Designing a minibinder against a hemerythrin domain-containing protein

The target was a hemerythrin domain-containing protein from Sporosarcina, possibly a single domain of it.

Target sequence: MKSTYDDELPAIDVLKNEHNFLSKLMGSWHTAVLGFRSNRYSPAEGREVWQSLRRQIMEFIGPFRNHTEKEEEFLYPLLVKNAETERDLFAIKKVKEEHARILAGIEFLLQYSYEDINNMTLVELKAIAKDAGKLFDLMTAHFNKEETLLFPKVLNTLRSPEQQQLFNDVYTSII

The site was largely helical, with loops contributed by both ends of the chain. The binder was a 68-residue minibinder with two helices, and it began without a reliable pose on the target.

Starting sequence: MKEETKKAIKKKIKELRKIDDELFEESQKINEKIVDNPELWDERDKILSKRFKIFFVEILELFKILYQ

Modelled complex:
Amino acid sequence: MKSTYDDELPAIDVLKNEHNFLSKLMGSWHTAVLGFRSNRYSPAEGREVWQSLRRQIMEFIGPFRNHTEKEEEFLYPLLVKNAETERDLFAIKKVKEEHARILAGIEFLLQYSYEDINNMTLVELKAIAKDAGKLFDLMTAHFNKEETLLFPKVLNTLRSPEQQQLFNDVYTSII
Amino acid sequence: MKEETKKAIKKKIKELRKIDDELFEESQKINEKIVDNPELWDERDKILSKRFKIFFVEILELFKILYQ
Repeated sequence: MKSTYDDELPAIDVLKNEHNFLSKLMGSWHTAVLGFRSNRYSPAEGREVWQSLRRQIMEFIGPFRNHTEKEEEFLYPLLVKNAETERDLFAIKKVKEEHARILAGIEFLLQYSYEDINNMTLVELKAIAKDAGKLFDLMTAHFNKEETLLFPKVLNTLRSPEQQQLFNDVYTSII
Repeated sequence: MKEETKKAIKKKIKELRKIDDELFEESQKINEKIVDNPELWDERDKILSKRFKIFFVEILELFKILYQ
């Protein structure tokens, strides 16, 4: 029986709301990645698509960083404190490590300037797009792990005062 | 909080999410054209601002009221 479906847990509603926003932002960047993978672009088109993709990746990093900082500062410590098994602790550790990998991947993709991109061959652009695709897959799996493995633990392991405290902590403005 | 008020708030949240679905679809159509029509970046940015307001102002205020 799903007692919280119509009354989602307050903190989890906030965090899932952020996942929804971030996932939609990623959707447009994934379309560009697929275009490179399928050899859809001429060299000139590829450079323009990458400049558009770069701007879209830049739009993503701030909201993502704020979201992950809230999870690491407020959510994960409470899950660790109340963890029932070593498997739970391992899942939390793995998901937290993914934050660093994703952020490093984003920074790696953004290292290329506008001028760098305009001097790249299609082969070079495809190689970068392949890396962007791997990052997209990592982020998609990351959100799925949080929603299926970690978020349910808030209801199942945190005490009511801890759930209320978590809501107050994560409610704050993203920016 | 009265149950009627809680139900009305949840209904408003669902309405806001539906509006965002429409905005998202509009933005995807723009993204398909944007490489060939760079003037459309302004329109896309306006949509993103509207979506940001929905998610991070309007829905969050309703969560605050709903869950205090």

All structures and binding effects described here were computed, and however plausible, none was measured. Mutations always refer to the binder.

1. F52D was predicted to destabilize the complex relative to the starting design. It exchanged an aromatic ring on helix 2 for a short acid. Neither version had a dependable pose, so contacts could not explain the decline, and the mutation was discarded.

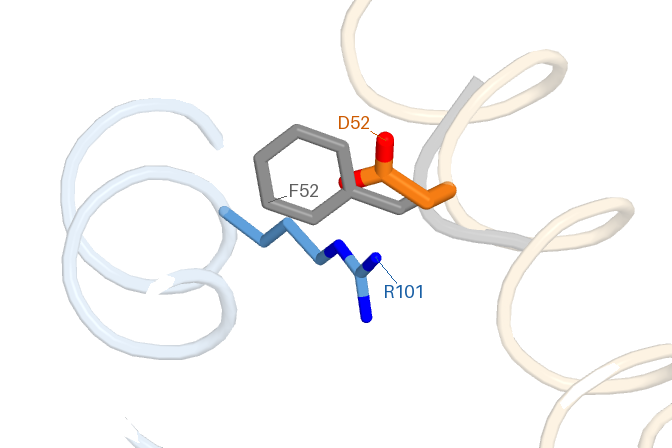
F52D near target R101, with the old binder laid onto the new pose; close-ups show old side chains in gray, new ones in orange and target residues in blue. These views use one predicted model apiece and draw its polar contacts as dashes; only those that persist from model to model count as bonds in the text.

2. F24H+F52Y+F56Y was predicted to be neutral. One phenylalanine on helix 1 and two on helix 2 became more polar aromatics, but the binder's placement remained uncertain. The starting sequence stayed the best design so far.

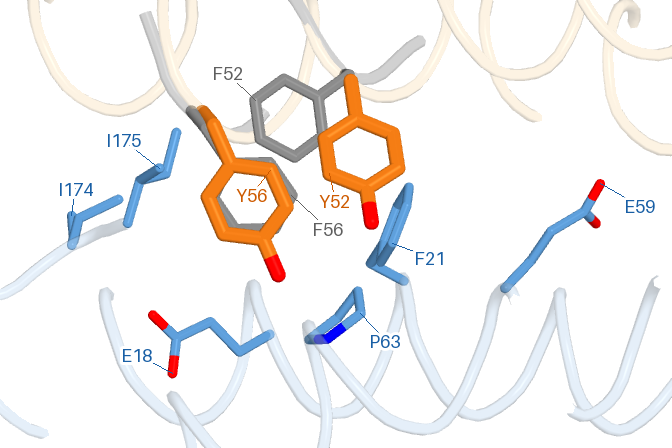
F52Y and F56Y with target E18, F21, E59, P63, I174 and I175.

3. With F56L, the modelled interaction got weaker. Leucine kept this helix 2 position hydrophobic while removing its ring. There was still no trustworthy interface from which to read a cause, and F56 was retained.

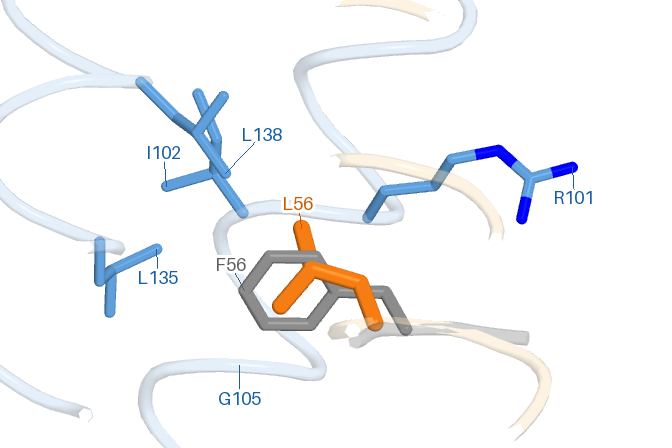
F56L with target R101, I102, G105, L135 and L138, the old binder laid onto the new pose.

4. R17Q+E39K+Y67Q was predicted to stabilize the complex greatly, and a well-defined pose appeared. On helix 1, binder Q17 grazed target Y5, N20 and K24. On helix 2, binder Q67 packed against target P10 and F167, while binder K39 made no lasting contact. Removing the arginine may have eased repulsion near target K24, but no mutation was tested alone. All three were carried forward.

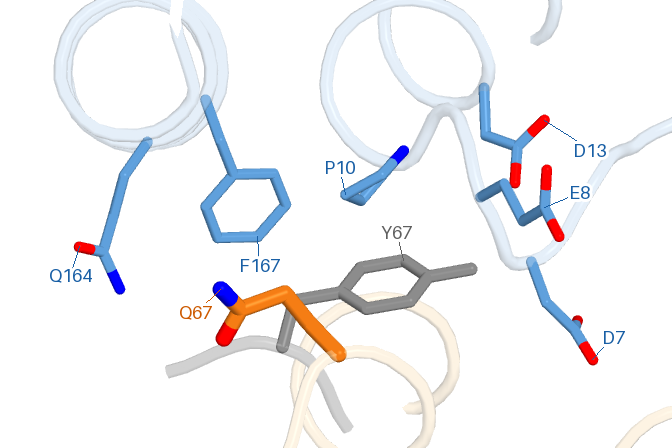
Y67Q with target D7, E8, P10, D13, Q164 and F167.

5. F55I was predicted to be strongly deleterious. In the best design so far, binder F55 on helix 2 lay against target N17, N20 and F21, and its backbone hydrogen-bonded to that N17. With isoleucine the pose became unreliable, suggesting that a branched aliphatic group could not replace the broad, flat ring.

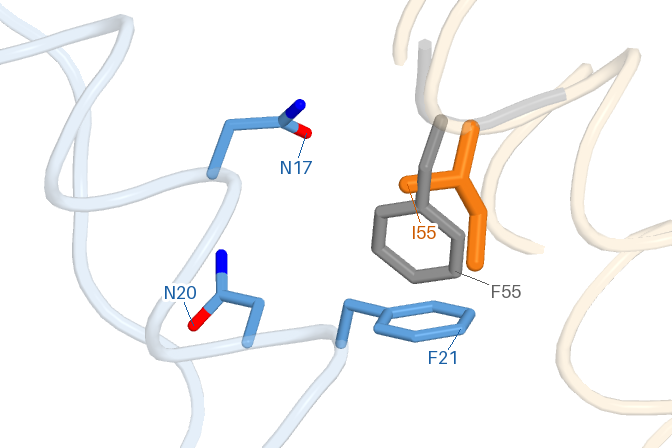
F55I with target N17, N20 and F21, the variant laid onto the earlier design's pose.

6. F55L made the modelled interaction much weaker, and the defined pose was again lost. Leucine is hydrophobic and favors helices more than isoleucine does, so the likely shortfall was in size and shape against target N17, N20 and F21.

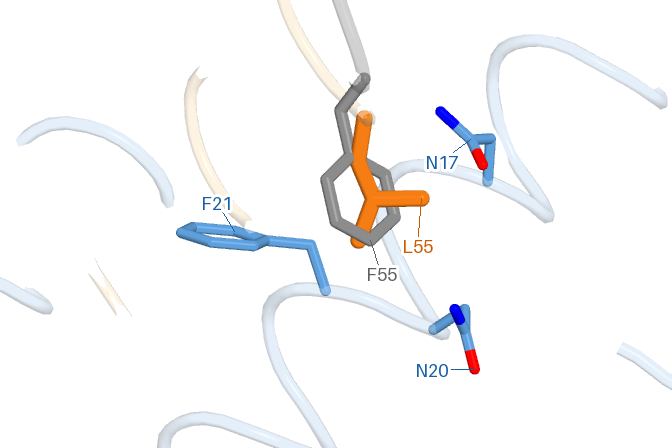
F55L with target N17, N20 and F21.

7. Q17H+V35I+F55L was predicted to destabilize the complex severely. On helix 1, binder Q17 had brushed the target and binder V35 had rested on target E48, but the mutant had no dependable placement. Because F55L alone had done the same, the other two mutations could not be judged.

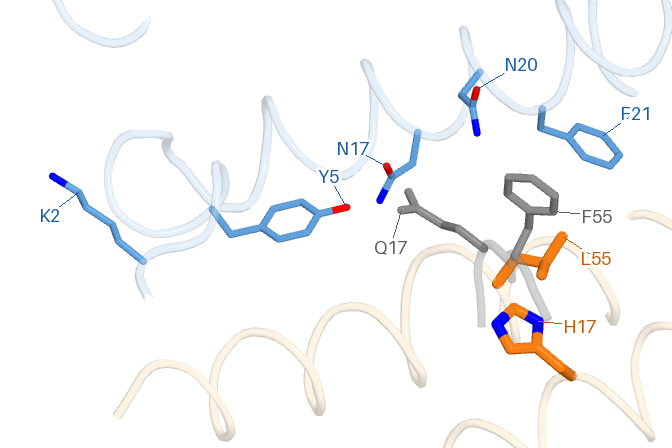
F55L and Q17H with target K2, Y5, N17, N20 and F21.

8. For I13W+L48E+R51W, the prediction was strongly deleterious. Binder I13 had packed on target Y5 and binder L48 on target F21, while binder R51 sat near the like charge of target K24. The mutant moved to a different pose: its W13 met target V123, E124 and A127, its E48 formed a salt bridge with target R101, and its W51 lay on target K134 and L138. These new contacts apparently did not make up for the old interface, and the set was dropped.

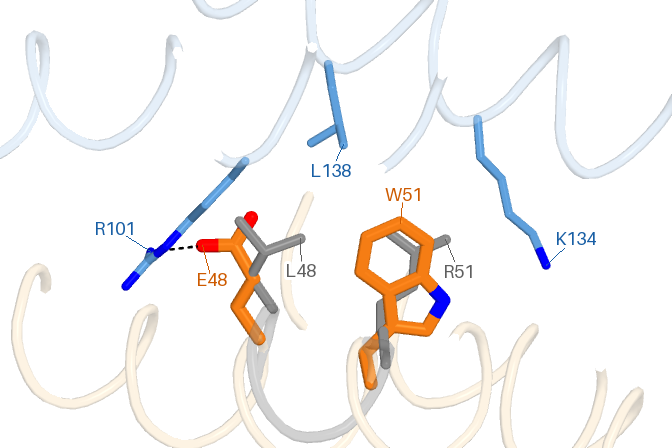
R51W and L48E with target R101, K134 and L138, the old binder laid onto the new pose.

9. F55Q greatly weakened the modelled interaction and left the binder's position uncertain. An amide might seem a natural partner for target N17 and N20, yet it fared like the aliphatic replacements. All three results pointed to a need for the ring beside target F21.

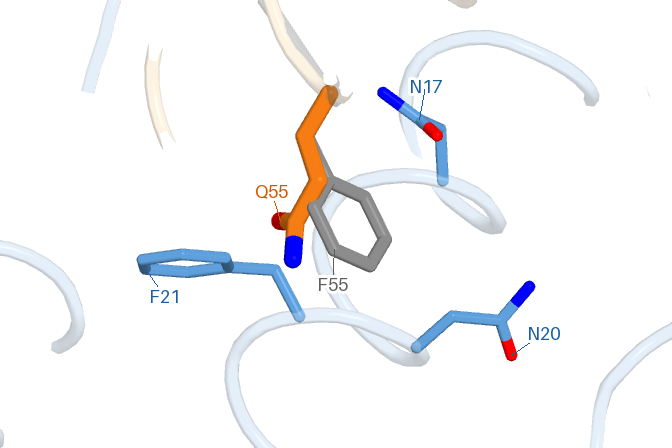
F55Q with target N17, N20 and F21, the variant laid onto the earlier design's pose.

10. F56Y+K64I+Q67W was predicted to be highly deleterious. These helix 2 positions had covered much of the site: binder F56 touched target E18, F21, I174 and I175, binder K64 touched target Y171, and binder Q67 touched target P10 and F167. No reliable pose survived. The added hydroxyl, the branched isoleucine or the bulky indole could each have been responsible.

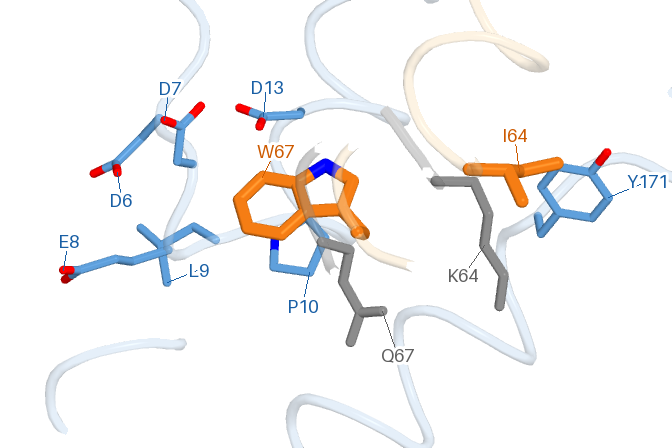
Q67W and K64I with target D6, D7, E8, L9, P10, D13 and Y171.

11. K64Y was predicted to stabilize the complex. The binder's lysine had packed only on target Y171, whereas the tyrosine reached both Y171 and F167. A ring probably suited this aromatic patch better than a flexible, charged chain. This became the best design so far.

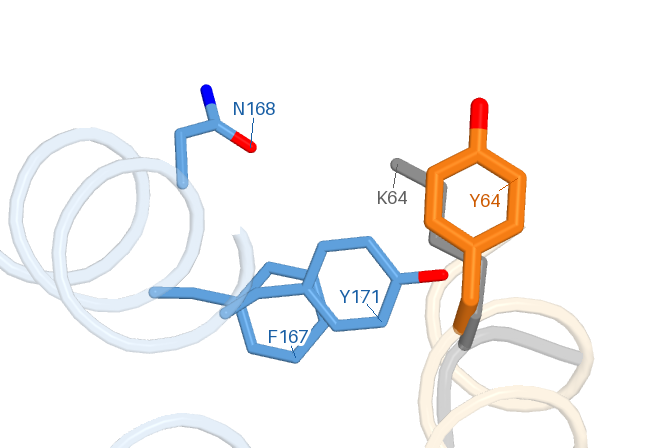
K64Y with target F167, N168 and Y171.

12. With N31E+D36N+Q67Y, the modelled interaction got stronger. On helix 1, binder N31 had only skimmed target S28 and Q56, whereas E31 hydrogen-bonded to that S28. Binder position 36 gave up a faint contact with target E48, perhaps relieving repulsion between acids. The restored binder Y67 kept the packing on target P10 and F167, extended it to D7 and D13, and hydrogen-bonded to D13. Binder F56 also gained packing on target I174. Credit could not be divided, and all three mutations were kept.

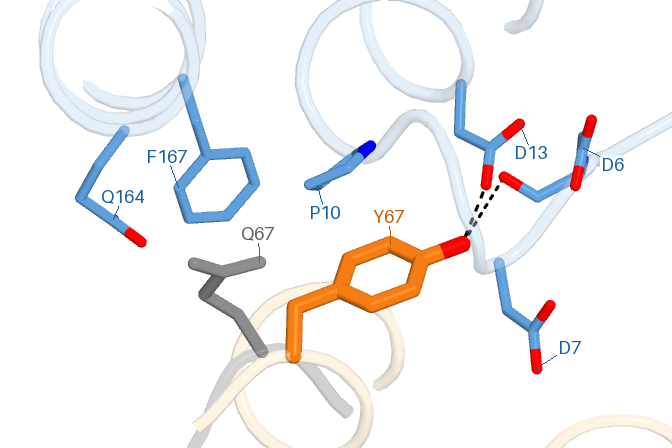
Q67Y with target D6, D7, P10, D13, Q164 and F167.

13. K14L+W41R+L48V was predicted to destabilize the complex markedly. Binder L14 still touched target S3 but could not make the lysine's hydrogen bond to the backbone of target M1. Binder W41 had packed on target S52 and R55, and binder L48 on target F21; neither replacement held a contact. Arginine may have been repelled by target R55, and valine may have been too short. The binder's E31 hydrogen bond and its F56 contact with target I174 also disappeared, and the set was rejected.

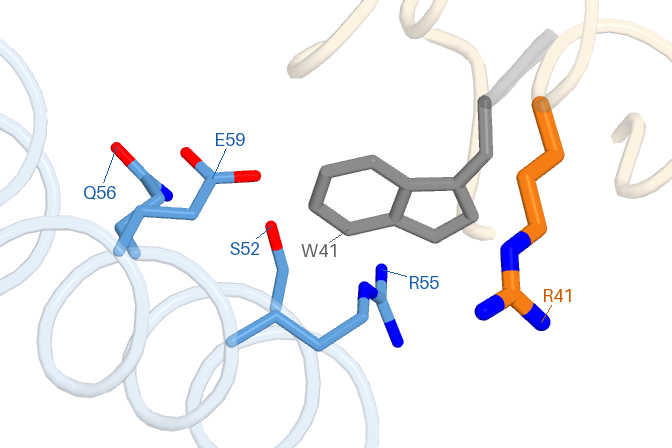
W41R with target S52, R55, Q56 and E59.

14. K10H+E31H+F56N made the modelled interaction far weaker. On helix 1, binder position 10 traded a salt bridge with target D7 for packing on target Y5, and position 31 traded its hydrogen bond for packing on target S28 and Q56. Binder N56 touched target I174 and hydrogen-bonded to the backbone of I175, but no longer covered E18 or F21. Binder F52 and F55 picked up other contacts, yet binder L48 left target F21, and binder F55 lost its hydrogen bond and its packing on target N20. No one mutation could be blamed.

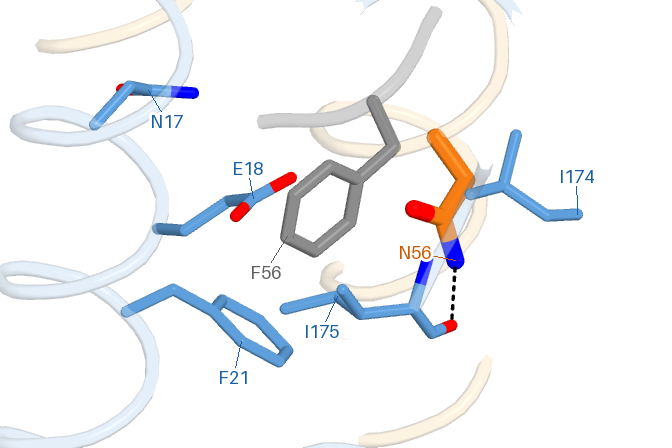
F56N with target N17, E18, F21, I174 and I175.

15. F56I was predicted to be strongly deleterious. Where the ring had spanned target E18, F21, I174 and I175, isoleucine reached only I174. Binder F52 gained target F21, and binder F55 gained target E18 and I175, but the L48 and F55 contacts lost in design 14 were lost here too. The ring at binder position 56 therefore seemed to hold its neighbors in register as well as supplying packing of its own.

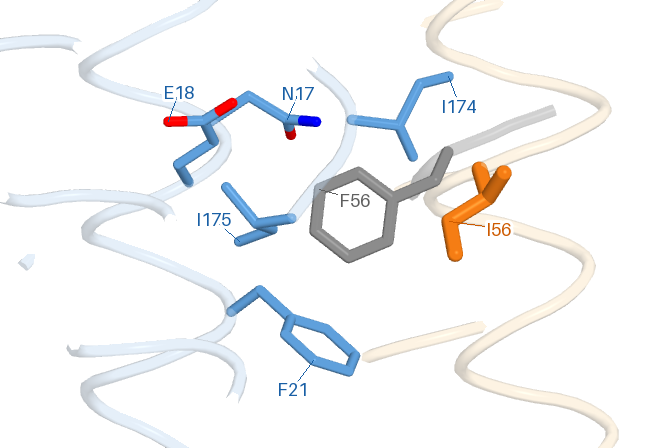
F56I with target N17, E18, F21, I174 and I175.

Design 12 was the best overall. It differed from the start by R17Q+N31E+D36N+E39K+K64Y, had a confidently modelled interface, and was predicted to bind far more strongly.

Final sequence: MKEETKKAIKKKIKELQKIDDELFEESQKIEEKIVNNPKLWDERDKILSKRFKIFFVEILELFYILYQ

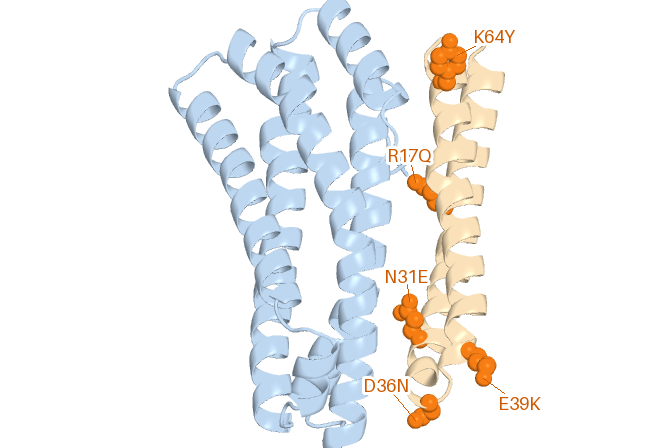
The final complex, with the target in pale blue, the binder in pale orange and side chains that differ from the start as orange spheres.

The predictions favored an aromatic core on binder helix 2, with F55 and F56 around target F21 and a tyrosine at 64 against target Y171. These preferences rested on single mutations. Evidence from combined mutations also favored binder L48 on target F21, W41 on target S52 and R55, and Y67 on target P10, D13 and F167. Binder L60 and F63, never varied, packed on target V14.

Around this core, the best model paired complementary polar groups. Binder K6 and K10 met target D7, binder D20 and D21 met target K24, and binder R44 and D45 met target E59 and R55, respectively. Binder K14, Q17 and E31 hydrogen-bonded to target M1, Y5 and S28, in that order. The predictions argued most clearly against replacing the rings at binder positions 55 and 56 with smaller aliphatic or polar side chains, and more tentatively against shortening or charging the hydrophobic residues at 41 and 48.